# Fitting a minibinder to a DUF4258 protein

The surface this binder covers has a mixed character. Near the start of the target chain, a loop carrying a tryptophan leads into a helix. Beside them lies a strand from the far end of the chain, offering leucine side chains and backbone groups available for hydrogen bonds, with an acidic loop just before it. The target is a bacterial DUF4258 domain-containing protein, and the binder is a 78-residue minibinder with four helices.

Target sequence: MWDERLVGAIVRAAREDLQQQKWARDFADKLKERGITISLLNRAIIDADAIVLYRHKGRYVIGFCHERLQIIAAWSPRHPSRWVTSFRRPEVLRYLLRAEDAELLWAKG

Starting binder: MSSPPISWEALRELLANPEQASSARIREVASGYQDYLDRVYEASGIDPAARRRRRERLRRRFDGMTDEEILQFFADLL

Here is the predicted structure of the unmutated complex.
Amino acid sequence: MWDERLVGAIVRAAREDLQQQKWARDFADKLKERGITISLLNRAIIDADAIVLYRHKGRYVIGFCHERLQIIAAWSPRHPSRWVTSFRRPEVLRYLLRAEDAELLWAKG
Amino acid sequence: MSSPPISWEALRELLANPEQASSARIREVASGYQDYLDRVYEASGIDPAARRRRRERLRRRFDGMTDEEILQFFADLL
């Protein structure tokens, strides 16, 4: 009950915000610097391996983790800019879960 | 019959009418969230000691929150 409905609501809201370009200039600048396209972000959201609730600069944000693409895309419906950051690294899920206050909201399979 | 399972619909109703939510109902939703996360951790294969620590930390977190803070937590999640 919680798993499918919660994840579905989160994914829909994040995708709607991405489509409506709900982000600050800083987010767009980071994407450009890091070579992350909007198409890549959509892939990370739709095909995420895991969704993690974690702290970014003192605020909880929702991270969509794609292990094969080595990308995380962080968003929050309550963050002033909505889309917050995105970056690439190996082992993105393990990296985020090193923090004890990080919570795994969903994982594939 | 046991207590009704915590559901997306229960959470949505709670957030739509927070002034009518009892403390018991708010805490029940928080407990359901904790149970859900525990199932996710179990399925993910996390180290059992780490799983126990995360469960206890989350329990203490909600125990230390007021009803209003709990409602705000879920409102911020969605």

Every structure and binding outcome here is computed, with no experimental measurement behind it. Each round makes one or two swaps in the baseline, meaning the best design so far, and compares the result with it.

## The target's last strand and opening residues

Round 1 grafts p.Val40Asn onto the starting binder, which improves its predicted grip on the target. Val40, in binder helix 2, rests against target Leu104, Leu105 and Trp106. Asparagine stays against Leu104 and adds hydrogen bonds to the backbone of Leu104 and Leu105. Its amide probably suits the strand because it can pair with polar backbone groups, which valine cannot. Nearby, binder Tyr33 takes over from Tyr41 in hydrogen bonding to target Glu103. Asn40 joins the baseline.

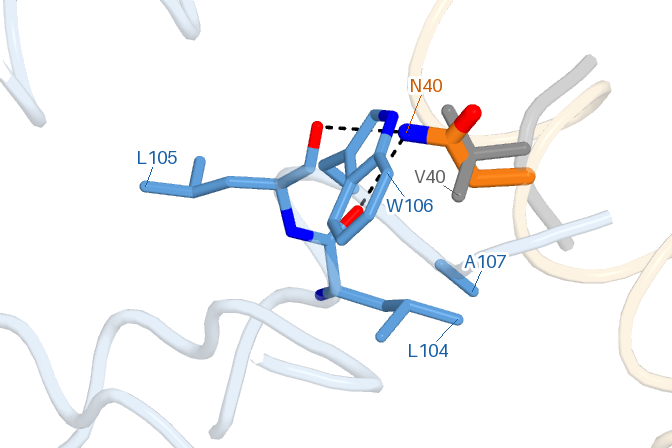
The p.Val40Asn swap beside target Leu104, Leu105 and Trp106, with the old side chain in gray, the new one in orange and target residues in blue. The close-ups each come from a single predicted structure, whose polar contacts are dashed; the description keeps to bonds found in a majority of the models.

With p.Trp8Thr in place in round 2, predicted binding rises. The bulky tryptophan in binder helix 1 lies across target Arg5, Leu6 and Ala9, whereas threonine hydrogen bonds to the backbone of Leu6. The neighbors adjust too: binder Phe74 gains contact with target Trp2 as binder Ile6 loses it. A smaller side chain may let the binder settle more comfortably against the target's helix. Thr8 is carried forward.

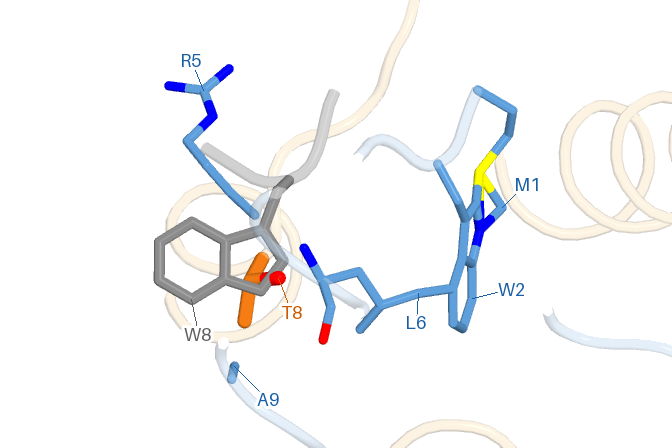
The p.Trp8Thr swap near target Trp2, Arg5, Leu6 and Ala9.

Round 3 pairs p.Tyr33Leu with p.Phe74Leu, and if both were made, binding would probably be compromised. Binder Tyr33 touches target Trp2, Glu103 and Leu105 and hydrogen bonds to the glutamate, while leucine retains only Trp2. In helix 4, Leu74 gives up the phenylalanine's contact with that same tryptophan. The aromatic rings seem to supply reach that leucine lacks, although the cost cannot be divided between them. Neither swap is kept.

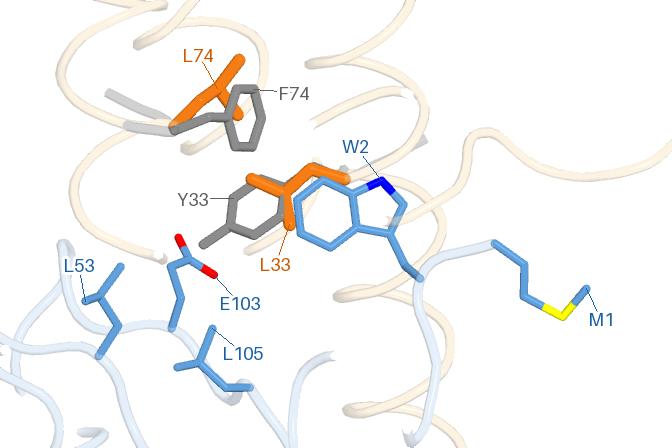
The p.Tyr33Leu and p.Phe74Leu swaps with target Trp2, Leu53, Glu103 and Leu105.

The round 4 variant, p.Pro5Val with p.Ser44Thr, is predicted to lower affinity. In the binder's opening loop, Pro5 sits against target Met1, which valine only grazes. In helix 2, threonine turns the serine's faint contact with target Leu104 into a firmer one. That closer packing is not enough to make the pair favorable, and either swap could be responsible. The baseline stands.

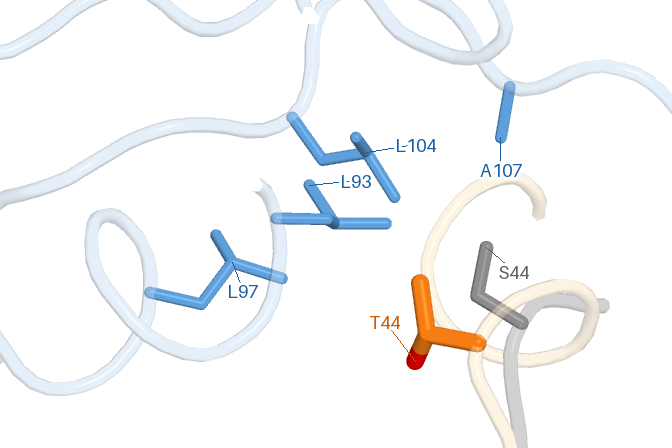
The p.Ser44Thr swap among target Leu93, Leu97, Leu104 and Ala107.

Round 5 grafts p.Leu11Ile onto the baseline and loosens its modelled grip. Both side chains, in binder helix 1, lie against target Trp2. Elsewhere, binder Thr8 gains a hydrogen bond to that tryptophan's backbone, and binder Tyr33 loses its packing against target Glu103. These contacts do not clearly explain the result. Isoleucine branches closer to the backbone, which may suit the helix less well. Leu11 stays.

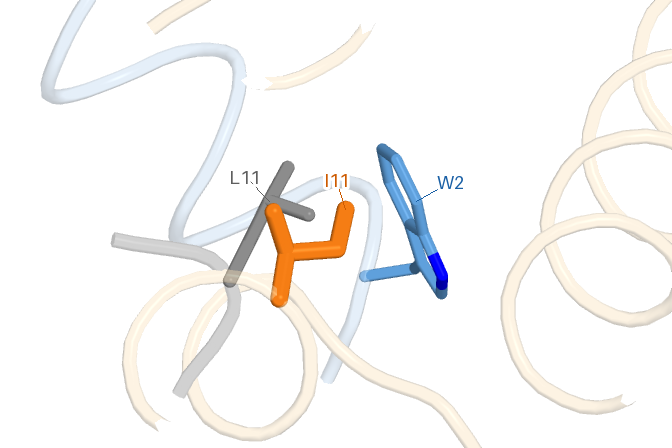
The p.Leu11Ile swap next to target Trp2.

## Around the acidic loop and the hydrophobic patch

With p.Arg39Gln and p.Arg54Asn in place in round 6, predicted binding falls sharply. Binder Arg39 only brushes target Met1, but Arg54 reaches from helix 3 to hydrogen bond with the backbone of target Leu97, Ala99, Glu100 and Ala102. The variant cannot be placed reliably on the target, so its contacts are unknown. Losing Arg54 is the likelier cause, since asparagine is much shorter and has fewer donors to offer the loop's carbonyls, but the swaps are not tested apart. Both are dropped.

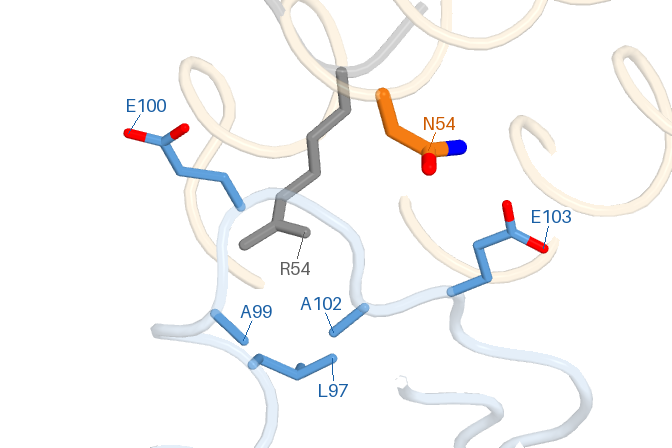
The p.Arg54Asn swap beside target Leu97, Ala99, Glu100 and Ala102.

If round 7's p.Tyr36Val and p.Arg57Asn were made, binding would probably be badly compromised. Binder Tyr36, in helix 2, lies against target Trp2 and Leu105 and hydrogen bonds to the Leu105 backbone. Binder Arg57, in helix 3, meets target Asp101. No dependable bound arrangement emerges for the variant. Shortening both side chains plausibly removes support from two parts of the interface at once, and the baseline keeps its originals.

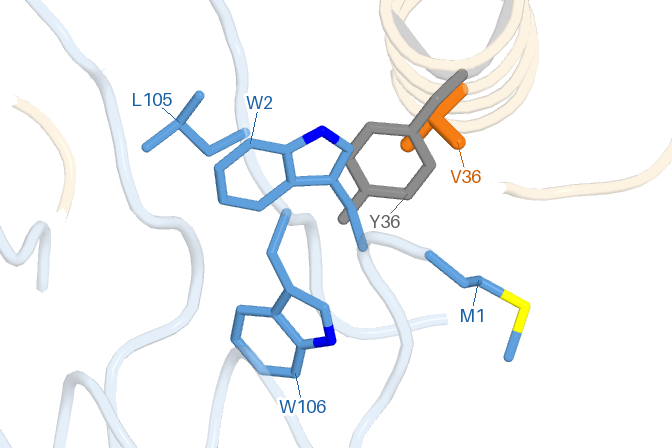
The p.Tyr36Val swap with target Met1, Trp2, Leu105 and Trp106.

In round 8, the variant carrying p.Ser3Ala and p.Leu11Tyr is computed to be affinity-lowering. Alanine loses the serine's marginal contact with target Met1. Tyrosine still meets target Trp2, as leucine does, and binder Leu78 gains contact with target Leu6. Little here accounts for the decline, though the larger ring may fit awkwardly at position 11. The pair is set aside.

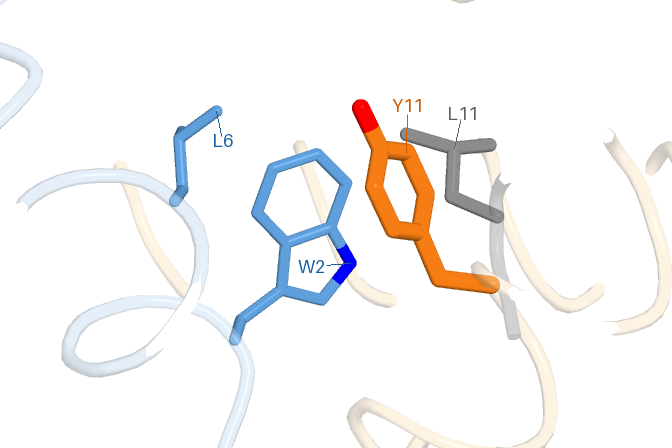
The p.Leu11Tyr swap near target Trp2 and Leu6.

Adding p.Phe74Trp and p.Leu78Glu to the baseline in round 9 greatly loosens its predicted grip. Binder Phe74 rests on target Trp2, while Leu78, the binder's last residue, skims target Leu6 and Pro77. The variant's position on the target is too uncertain to read contacts from. A larger ring could crowd the site, and a glutamate could be unwelcome beside nonpolar residues. Neither swap goes forward.

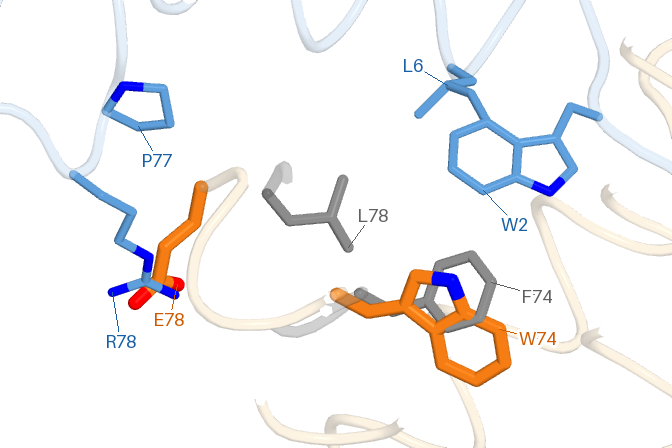
The p.Phe74Trp and p.Leu78Glu variant overlaid on the earlier design's pose, with target Trp2, Leu6, Pro77 and Arg78.

With p.Leu37Asp alone in round 10, computed binding drops steeply. Binder Leu37, in helix 2, sits against target Glu103 and Leu105, and the aspartate version yields no trustworthy complex. The chemistry suggests a double penalty: aspartate removes a hydrophobic partner for the target's leucine and brings a negative charge close to its glutamate. Leu37 remains.

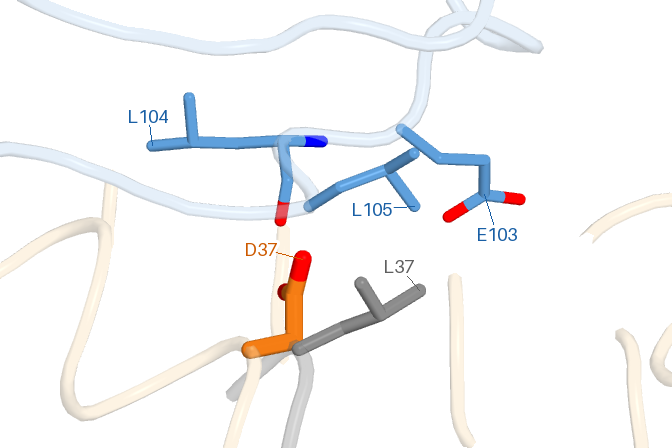
The p.Leu37Asp swap facing target Glu103, Leu104 and Leu105.

## The rim and the surface around target Tyr60

Round 11 brings p.Gln34Val and p.Ala43Lys, which together would probably improve binding. Both sit in binder helix 2, and neither original residue has a lasting contact with the target. Valine has none either, while lysine just reaches target Glu4 and Ala107. Binder Tyr41 even loses its hydrogen bond to the backbone of target Leu104. Attraction between the lysine and Glu4 might help, but the contacts leave this gain largely unexplained. Both swaps enter the baseline.

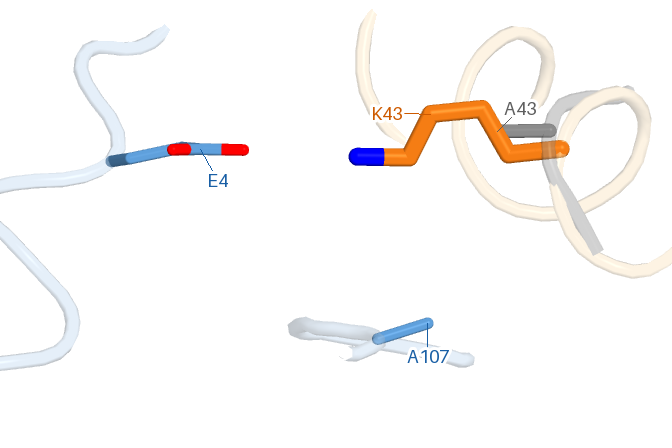
The p.Ala43Lys swap near target Glu4 and Ala107.

Round 12's variant, p.Pro5Leu, is predicted to roughly preserve affinity. Leucine has a lighter touch on target Met1 than proline does, and a salt bridge appears between binder Glu9 and target Arg5. Close packing from position 5 thus seems dispensable, which cautions against blaming its loss for round 4. With no clear gain, the baseline keeps Pro5.

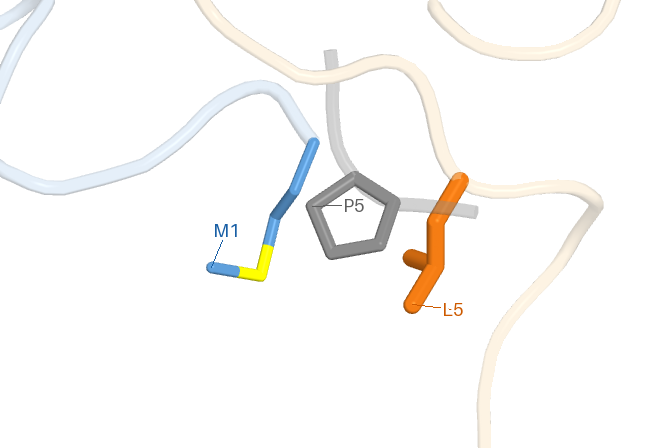
The p.Pro5Leu swap beside target Met1.

Grafting p.Phe73His and p.Asp76Thr onto the baseline in round 13 tightens its predicted grip. Both swaps give binder helix 4 different partners. Phe73 lies against target Leu53, whereas histidine meets target Tyr60 and hydrogen bonds to Glu103. Asp76 forms a salt bridge with target Arg78, whereas threonine also settles against Tyr60. Binder Tyr41 regains its bond to the backbone of target Leu104 as well. A ring that can both pack and donate a hydrogen bond plausibly suits this partly polar surface, but the credit belongs to the pair, and both are kept.

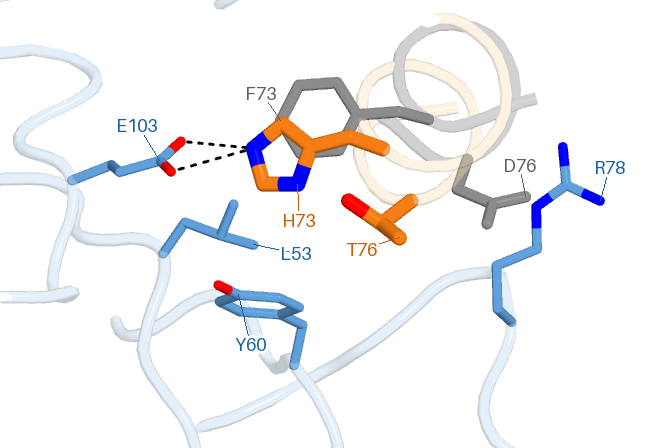
The p.Phe73His and p.Asp76Thr swaps with target Leu53, Tyr60, Arg78 and Glu103.

With p.Arg61Lys in place in round 14, predicted binding stays about level. From binder helix 3, either side chain hydrogen bonds to target Tyr60 and forms a salt bridge with Glu103. Lysine also avoids the arginine's close approach to the like-charged target Arg55, to no evident benefit. Either long, positive side chain appears to serve, and Arg61 is retained.

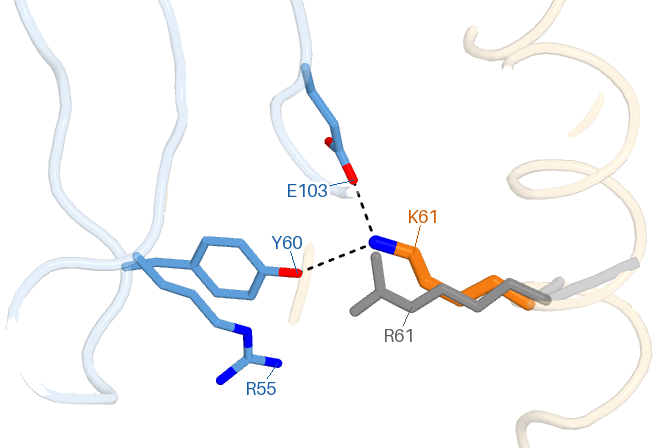
The p.Arg61Lys swap among target Arg55, Tyr60 and Glu103.

## Where the target's two ends meet

If p.Pro5Met and p.Tyr36Leu were made, as in round 15, binding would probably be little changed. Methionine lies against target Met1, which the proline now only grazes. Leu36 keeps contact with target Trp2 but loses the tyrosine's packing and backbone hydrogen bond at Leu105. New contacts may compensate, including binder Glu9 with target Arg5 and binder Asn40 with target Trp106. The tyrosine's bond is evidently expendable in this setting, so its loss alone may not explain round 7. The baseline is unchanged.

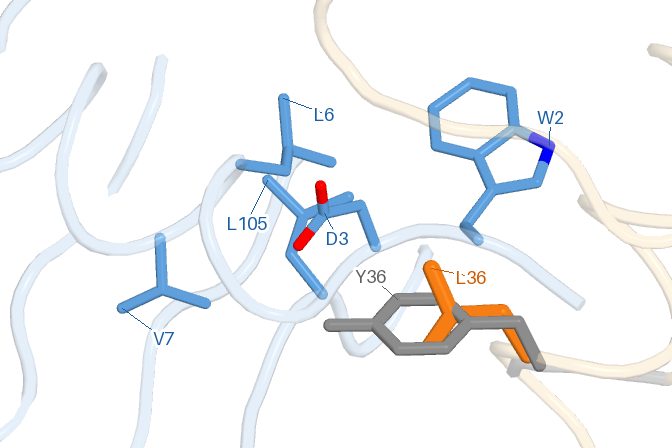
The p.Tyr36Leu swap near target Trp2, Leu6, Val7 and Leu105.

The round 16 variant combines p.Ser44Ala with p.Ala50Leu and is modelled as broadly affinity-preserving. Alanine at binder position 44 skims target Leu104 and Ala107 much as serine does, and position 50, in helix 3, has no stable target contact either way. Binder Tyr41 and Ile46 pick up contacts with target Leu97, but extra contacts need not add up to a better design. Neither swap is adopted.

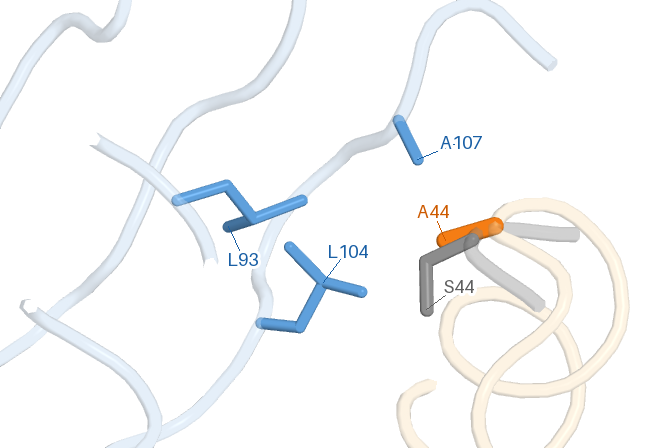
The p.Ser44Ala swap with target Leu93, Leu104 and Ala107.

Round 17 grafts p.Arg39Tyr and p.Lys43Tyr onto the baseline, and its predicted grip becomes far looser. By now binder Lys43 rests against target Ala107 and hydrogen bonds to its backbone. Tyrosine trades this for contact with target Gly109. At binder position 39, the arginine's light contacts with target Met1 and Trp2 vanish, and binder Ile6 and Val29 lose their backbone hydrogen bonds to those residues. Bulky rings in place of flexible, positive side chains may unsettle the binder at both ends of the target chain, though their separate effects are unknown. Both swaps are discarded.

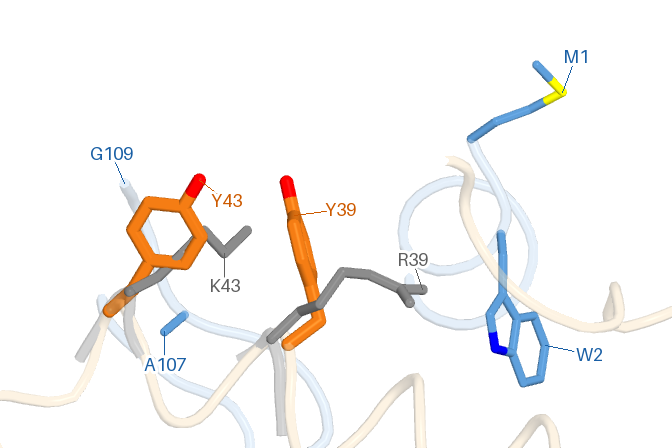
The p.Arg39Tyr and p.Lys43Tyr swaps with target Met1, Trp2, Ala107 and Gly109.

With p.Leu11Gln in place in round 18, expected binding falls. Glutamine fails to keep the leucine's contact with target Trp2, and binder Ile6 and Val29 lose hold of that residue too. A polar side chain here seems to disrupt the hydrophobic cluster around the tryptophan. Since the isoleucine and tyrosine variants also fare worse, shape probably matters as well as hydrophobicity. Leu11 stays.

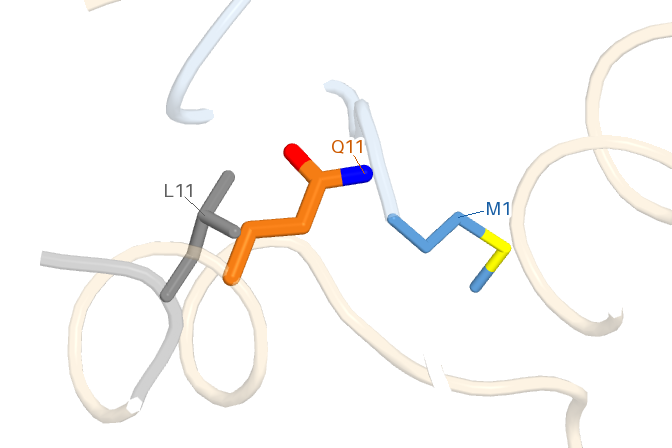
The p.Leu11Gln swap near target Met1, with the old binder overlaid on the new pose.

## The whole interface

The best design is the baseline established in round 13. It carries p.Trp8Thr, p.Gln34Val, p.Val40Asn, p.Ala43Lys, p.Phe73His and p.Asp76Thr. It is predicted to bind far better than the starting binder, and its interface is modelled with confidence.

Final binder: MSSPPISTEALRELLANPEQASSARIREVASGYVDYLDRNYEKSGIDPAARRRRRERLRRRFDGMTDEEILQHFATLL

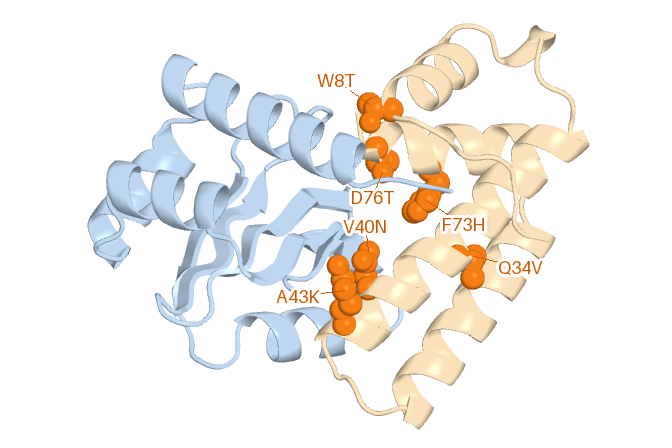
The final complex, with the target in pale blue, the binder in pale orange and the side chains that differ from the start as orange spheres.

The predictions favor a binder that surrounds target Trp2 and Leu105 with hydrophobic and aromatic side chains, here Ile6, Leu11, Val29, Tyr33, Tyr36, Leu37, Phe74 and Leu77. Single swaps support leucine at 11 and 37, while the rings at 33 and 74 are supported as a pair. Position 36 tolerates leucine, at least alongside methionine at 5. At position 8, small, polar threonine is preferred to tryptophan, although it holds no steady contact in the final model.

They also favor side chains that hydrogen bond to the target's backbone: binder Asn40, Tyr41 and Lys43 along the last strand, and the long Arg54 at the acidic loop. Of these, only Asn40 is tested alone. Around target Tyr60 and Glu103, the preferred binder combines His73 with Thr76 and accepts either arginine or lysine at 61.

The predictions argue against a negative charge at binder position 37 and against the tested replacements for Leu11. With less certainty about the individual swaps, they also discourage shortening Arg54, shrinking Tyr36 and Arg57 together, enlarging Phe74 while making the last residue acidic, and putting tyrosines at 39 and 43.